Side-chain edits in a minibinder against a DsrE family peroxiredoxin

The target is a DsrE family peroxiredoxin from the TACK group.

Target sequence: MADKIAFLATMPPADTPRISTMLGYALAALSMGFDVLIFWTLDGAHVVKKKVFEKLDKEIQSRFKQIMEMGGKMWLCSSAAATFNIKEDEVVEGVKIMGIASFYEYAADSKITLSW

Starting minibinder: DEDFDALFVLNDKGKGERRYFILIYDKDKKSVSVVDEDGNVFVEKSYKNEDDFEDALIKLFIDFLRLVFS

Modelled complex:
Amino acid sequence: MADKIAFLATMPPADTPRISTMLGYALAALSMGFDVLIFWTLDGAHVVKKKVFEKLDKEIQSRFKQIMEMGGKMWLCSSAAATFNIKEDEVVEGVKIMGIASFYEYAADSKITLSW
Amino acid sequence: DEDFDALFVLNDKGKGERRYFILIYDKDKKSVSVVDEDGNVFVEKSYKNEDDFEDALIKLFIDFLRLVFS
């Protein structure tokens, strides 16, 4: 069973340095054989909206997709989706809407949790 | 200057202990570091040019993971 690293992503879309760094860290973890989850919540929920995501730097979009291709999990917080009225069909393909309890279960079993 | 306010929570399974670190960078000194809750540097990288900044951040994380999982 691979060790898990959980990422809590709260930064808004405009914070491209943090988004880029966090995604780079997730890729590094995946390359080293870790299981990875990124939980997009609070202002981070906006990053995974299709209309917002398509306007991000192409490198950020590429890293995001590469993470999923390598088996990384991308979850959008259901409470954040409700708060910001984000519908499932407005979310980047491959991202699942999941509750905070599911994040807690993953993070409780993980060696490292990073909050961004 | 700019700070990266990333919190690292290390969960030591065997001991049931948690350790907390923060990711800091200092643009004036051109360094990136992971610092523990007492303010001690756990790992650090320096870079010469702004073009090397992101690479230093990635290498820093790799060093952190190697120490934690060694």

All structures and effects on binding described here are computed predictions, not measurements.

(1) The first mutant combines Phe8Leu, Lys13His and Phe69Met. Strand residue Phe8 rests on target Leu114, loop residue Lys13 grazes Asp109, and helical Phe69 lies against Asp3, Phe34, Lys111 and Ile112. Predicted binding is much weaker than for the starting design, which remains the template. No reliable pose emerges; losing two aromatic rings may remove too much hydrophobic surface.

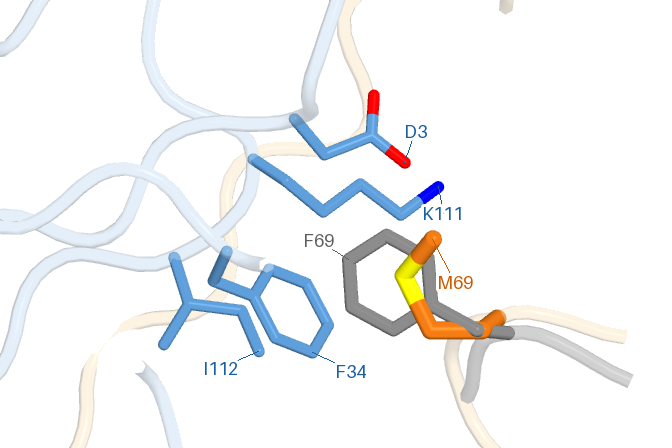
Phe69Met beside target Asp3, Phe34, Lys111 and Ile112, with the old side chain gray, the new one orange and target residues blue. Only one of the repeated predictions is pictured each time, with dashes for its possible hydrogen bonds; some don't hold up in repeat predictions, and the text doesn't count them.

(2) Leu7Asp and Leu10Tyr alter the binder's first strand, where Leu7 hydrogen-bonds to target Ser115, backbone to backbone, and Leu10 touches Lys111. The predicted effect is strongly negative, and the complex cannot be placed with confidence. Aspartate is a poor strand former and may undermine the pairing, though the bulkier tyrosine could also contribute.

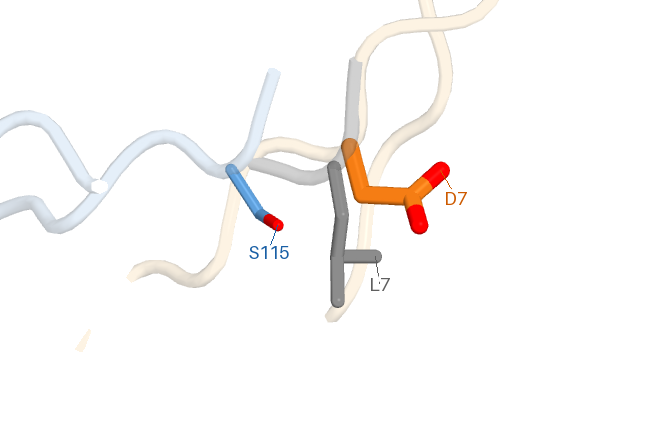
Leu7Asp with target Ser115.

(3) Leu23Ile, Glu54Arg and Phe61Val come next. Leu23, in the second strand, contacts target Tyr25. On the binder's helix, Glu54 forms a salt bridge with target Arg63 near the like-charged Glu59, and Phe61 meets Tyr25 and Leu114. This mutant is expected to be a far weaker binder and has no dependable pose. Arginine may repel Arg63, and valine probably cannot fill the ring's space.

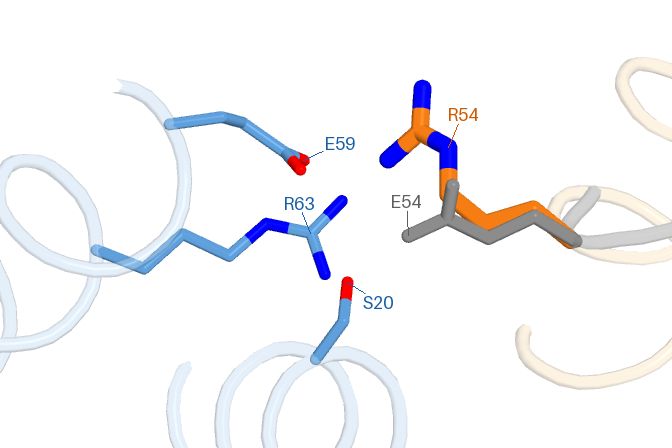
Glu54Arg, laid onto the template's pose, with target Ser20, Glu59 and Arg63.

(4) Ala6Gly and Leu7Val change the strand residues that touch target Trp116 and pair with Ser115, respectively. Together they are predicted to weaken binding greatly, leaving the pose uncertain. Valine usually suits strands, so suspicion falls on glycine, which removes a methyl group and loosens the backbone.

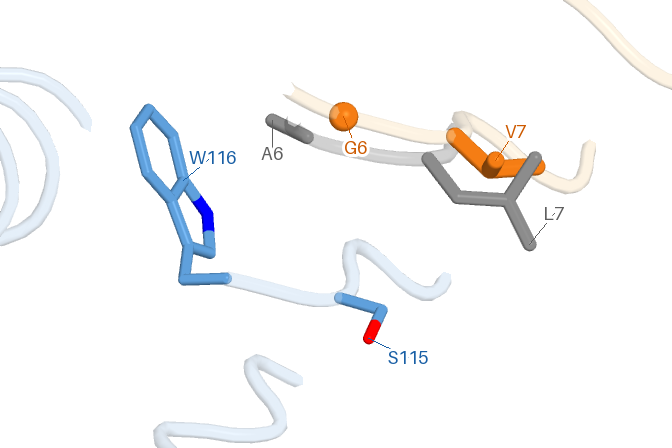
Leu7Val and Ala6Gly with target Ser115 and Trp116.

(5) Asp5Leu replaces a loop residue that only brushes target Arg18, Ser115 and Trp116. It is predicted to boost binding greatly, and the mutant becomes the template. Leucine itself makes only glancing contact with Arg18 and Trp116, so its contacts do not explain the gain. Removing a charge beside the paired strand may help the binder settle.

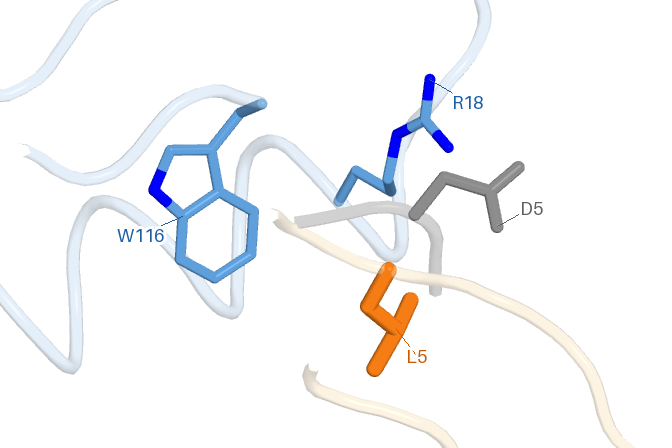
Asp5Leu with target Arg18 and Trp116.

(6) Leu23Phe accompanies Leu57Val. In the new template, Leu23 touches target Tyr25 and Trp116, while helical Leu57 lies on Thr21 and Tyr25, hydrogen-bonding to the latter through its backbone. Predicted binding is far weaker. Phe23 now reaches Thr21, Val57 loses it, and binder Glu54 loses a hydrogen bond to target Ser20. This redistribution of bulk may shift the helix.

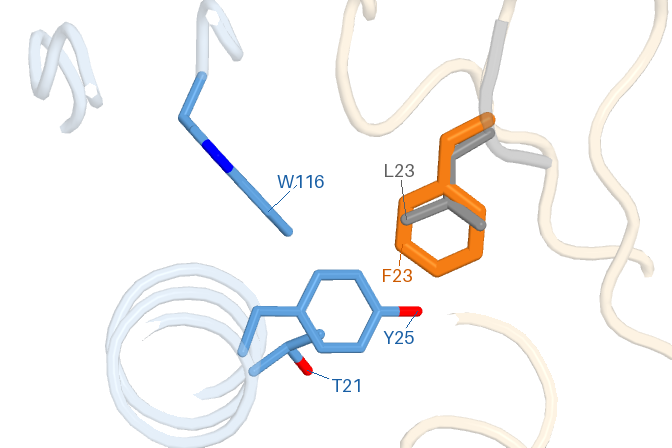
Leu23Phe with target Thr21, Tyr25 and Trp116.

(7) This mutant carries Phe4Tyr, Glu54Thr and Leu65Asn. Loop residue Phe4 skims target Arg18, Glu54 bonds to Ser20 and Arg63, and helical Leu65 nestles against Ile5 and Met32. The edits are predicted to diminish binding severely, and no trustworthy pose results. Threonine cannot form the salt bridge, and polar asparagine probably suits the hydrophobic patch poorly.

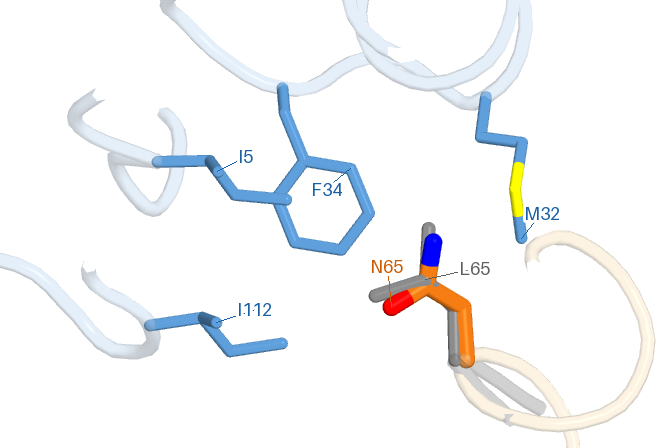
Leu65Asn with target Ile5, Met32, Phe34 and Ile112.

(8) Val9Met and Leu10Gln affect the strand where Val9 pairs with target Thr113 and Leu10 leans on Ile112. The predicted effect is negative. Both contacts survive, and Met9 adds packing against Thr113. Possibly methionine supports the strand less well than a β-branched residue, or glutamine is too polar for Ile112.

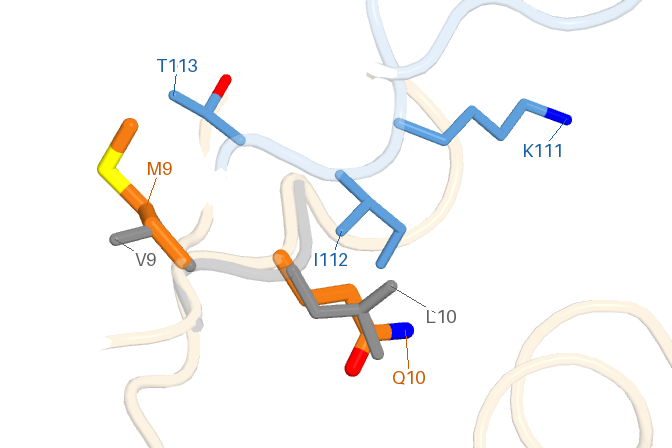
Val9Met and Leu10Gln with target Lys111, Ile112 and Thr113.

(9) Ile58Val shortens a helical side chain lying over target Gly24 and Tyr25. Predicted binding is essentially unchanged, and the template is retained. Valine keeps Tyr25 but loses Gly24, suggesting that the extra carbon matters little.

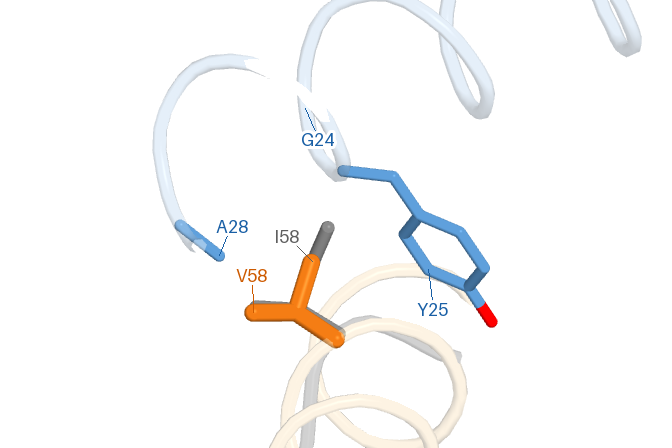
Ile58Val with target Gly24, Tyr25 and Ala28.

(10) Leu7Arg is paired with Ser33Lys. Leu7 bonds to the target Ser115 backbone, whereas Ser33, in the third strand, has no lasting target contact. The mutant is expected to be a stronger binder and becomes the template. Arg7 preserves the pairing, Lys33 makes no steady contact, and binder Glu54 gains a hydrogen bond to the target Thr21 backbone. The benefit seems indirect and cannot be assigned to either edit.

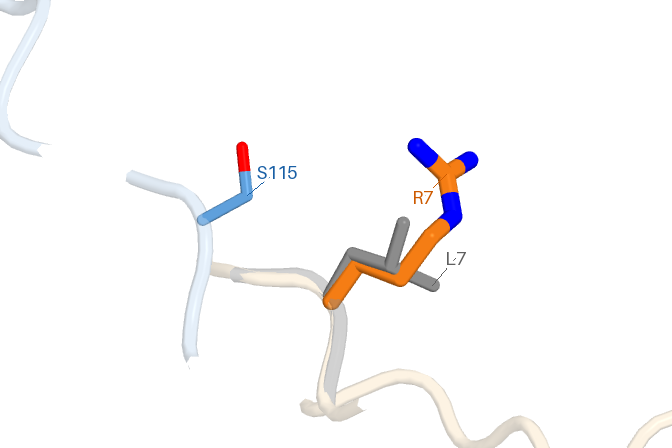
Leu7Arg with target Ser115.

(11) Ala6Val, Val9Thr and Asn11Lys all lie in the first strand. Ala6 touches target Trp116, Val9 pairs with Thr113, and Asn11 bonds to the backbones of Ser110 and Lys111. The predicted effect is positive, and all three edits enter the template. Val6 reaches Leu114 as well as Trp116, Thr9 maintains the pairing, and Lys11 exchanges Ser110 for the Ala108 backbone while keeping Lys111. Binder Phe4 settles onto target Arg18, Thr21 and Trp116, although Phe8 and Leu23 lose Tyr25, and Leu23 also loses Trp116. Fuller packing around the tryptophan may underlie the gain.

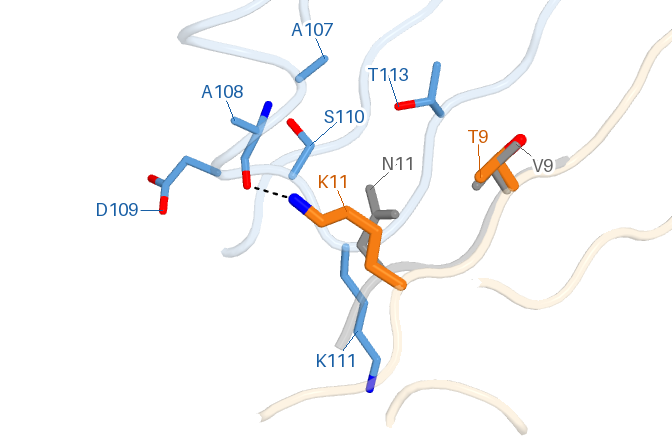
Asn11Lys and Val9Thr with target Ala107, Ala108, Asp109, Ser110, Lys111 and Thr113.

(12) Arg7Glu and Lys13Glu reverse two charges. Arg7 pairs with target Ser115, and Lys13 has no persistent target contact. Predicted binding is much weaker. Glu7 stays paired and Glu13 forms a salt bridge with target Lys111, but binder Leu5, Leu10 and Glu54 lose contacts with Arg18, Lys111 and Thr21, respectively. Extra negative charge may be unfavorable in an already acidic binder.

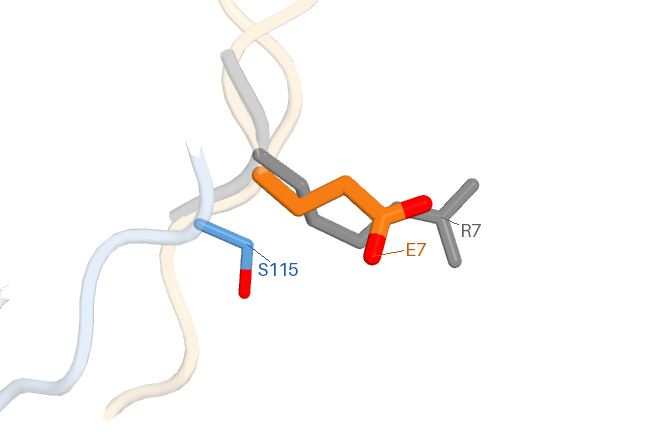
Arg7Glu with target Ser115.

(13) Arg7Met, Leu57Lys and Phe61Tyr alter the partner of target Ser115 and two helical residues: Leu57, against Thr21 and Tyr25, and Phe61, against Tyr25 and Leu114. The combination is predicted to weaken binding sharply, with no convincing pose. Burying a charge and a hydroxyl in this largely nonpolar contact is a plausible cause.

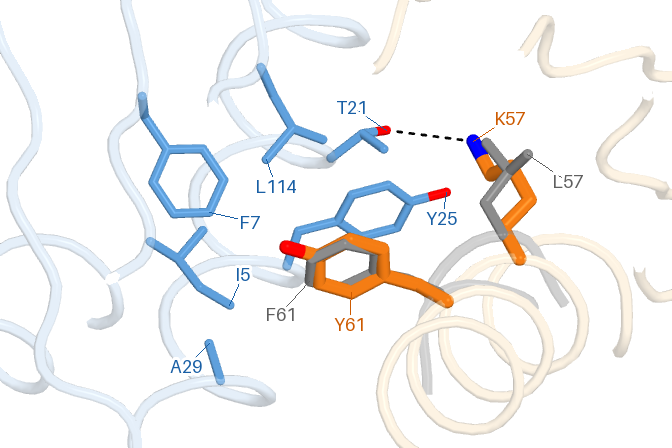
Phe61Tyr and Leu57Lys with target Ile5, Phe7, Thr21, Tyr25, Ala29 and Leu114.

(14) Leu10Phe is combined with Lys13Glu. Leu10 rests on target Lys111 and Ile112, while Lys13 lacks a regular partner. A far weaker binder is expected. Phe10 retains only Ile112, and binder Phe4 loses its packing on target Arg18, Thr21 and Trp116. Glu13 again bridges to Lys111, but this apparently cannot compensate.

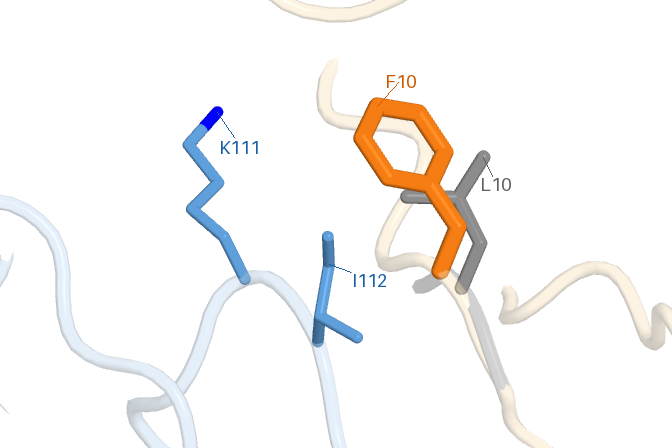
Leu10Phe with target Lys111 and Ile112.

(15) Lys13Glu and Lys59Leu replace a loop lysine and a helical lysine, neither in steady contact with the target. The predicted effect is strongly negative. Glu13 merely grazes target Lys111, and Leu59 finds no stable partner. Binder Leu5, Glu54 and Val68 lose contacts with Arg18, Thr21 and Lys111, respectively. Every mutant containing Glu13 fares poorly, hinting at a cost of this charge reversal, though it is never tested alone.

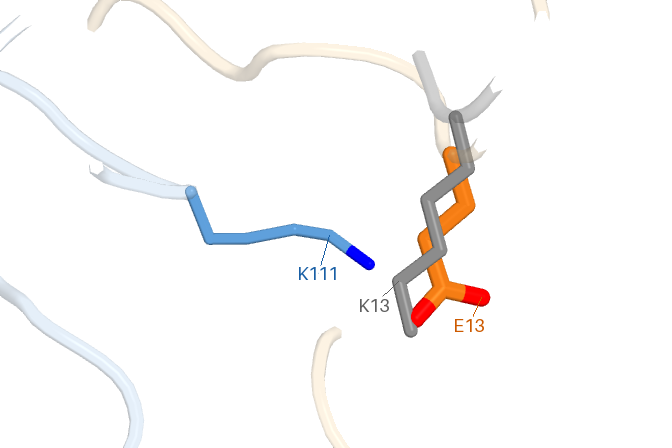
Lys13Glu with target Lys111.

(16) Arg7Glu and Phe8Ile change the strand residues facing target Ser115 and Leu114. They are predicted to diminish binding, so the template stands. Both contacts persist, but binder Phe4 loses its packing on target Arg18, Thr21 and Trp116. Either the added negative charge or the missing ring could be responsible.

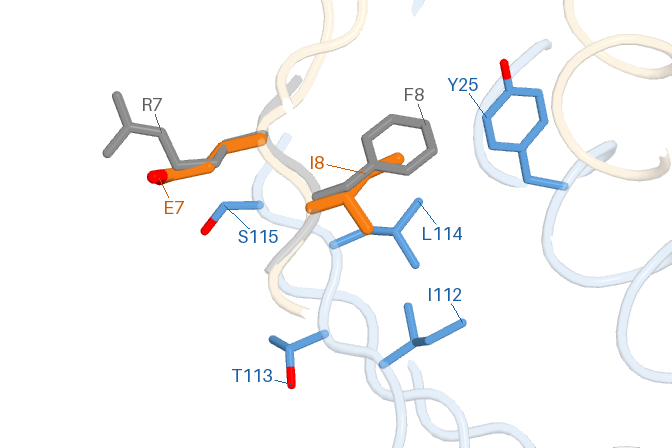
Arg7Glu and Phe8Ile with target Tyr25, Ile112, Thr113, Leu114 and Ser115.

The best design is mutant 11, which carries Asp5Leu, Ala6Val, Leu7Arg, Val9Thr, Asn11Lys and Ser33Lys. It has a confidently modelled interface and is predicted to bind far more strongly than the starting design.

Final sequence: DEDFLVRFTLKDKGKGERRYFILIYDKDKKSVKVVDEDGNVFVEKSYKNEDDFEDALIKLFIDFLRLVFS

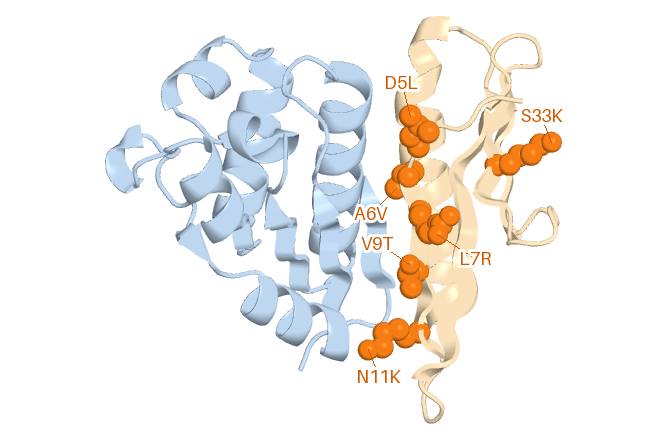
The final complex, with the target pale blue, the binder pale orange and side chains that differ from the start as orange spheres.

The predictions favor a binder strand whose positions 7, 9 and 11 pair with the backbones of target Ser115, Thr113 and Lys111. These positions accept polar side chains, here arginine, threonine and lysine. Hydrophobic residues are preferred around them: Phe4 and Val6 on target Trp116, Phe8 on Leu114, and Leu10 on Lys111 and Ile112. Leucine in place of aspartate at position 5 gives the only gain traced to a single edit.

On the binder's helix, the predictions favor nonpolar Leu57, Phe61, Ile62, Leu65 and Phe69 over a surface that includes target Tyr25, Met32, Phe34 and Leu114, with isoleucine or valine at 58 and Glu54 bonding to Ser20 and Arg63. They disfavor shrinking the aromatic side chains, putting polar groups on this helical face, glycine at 6, and acidic residues at 7 or 13, although these cautions all rest on mutants with several edits.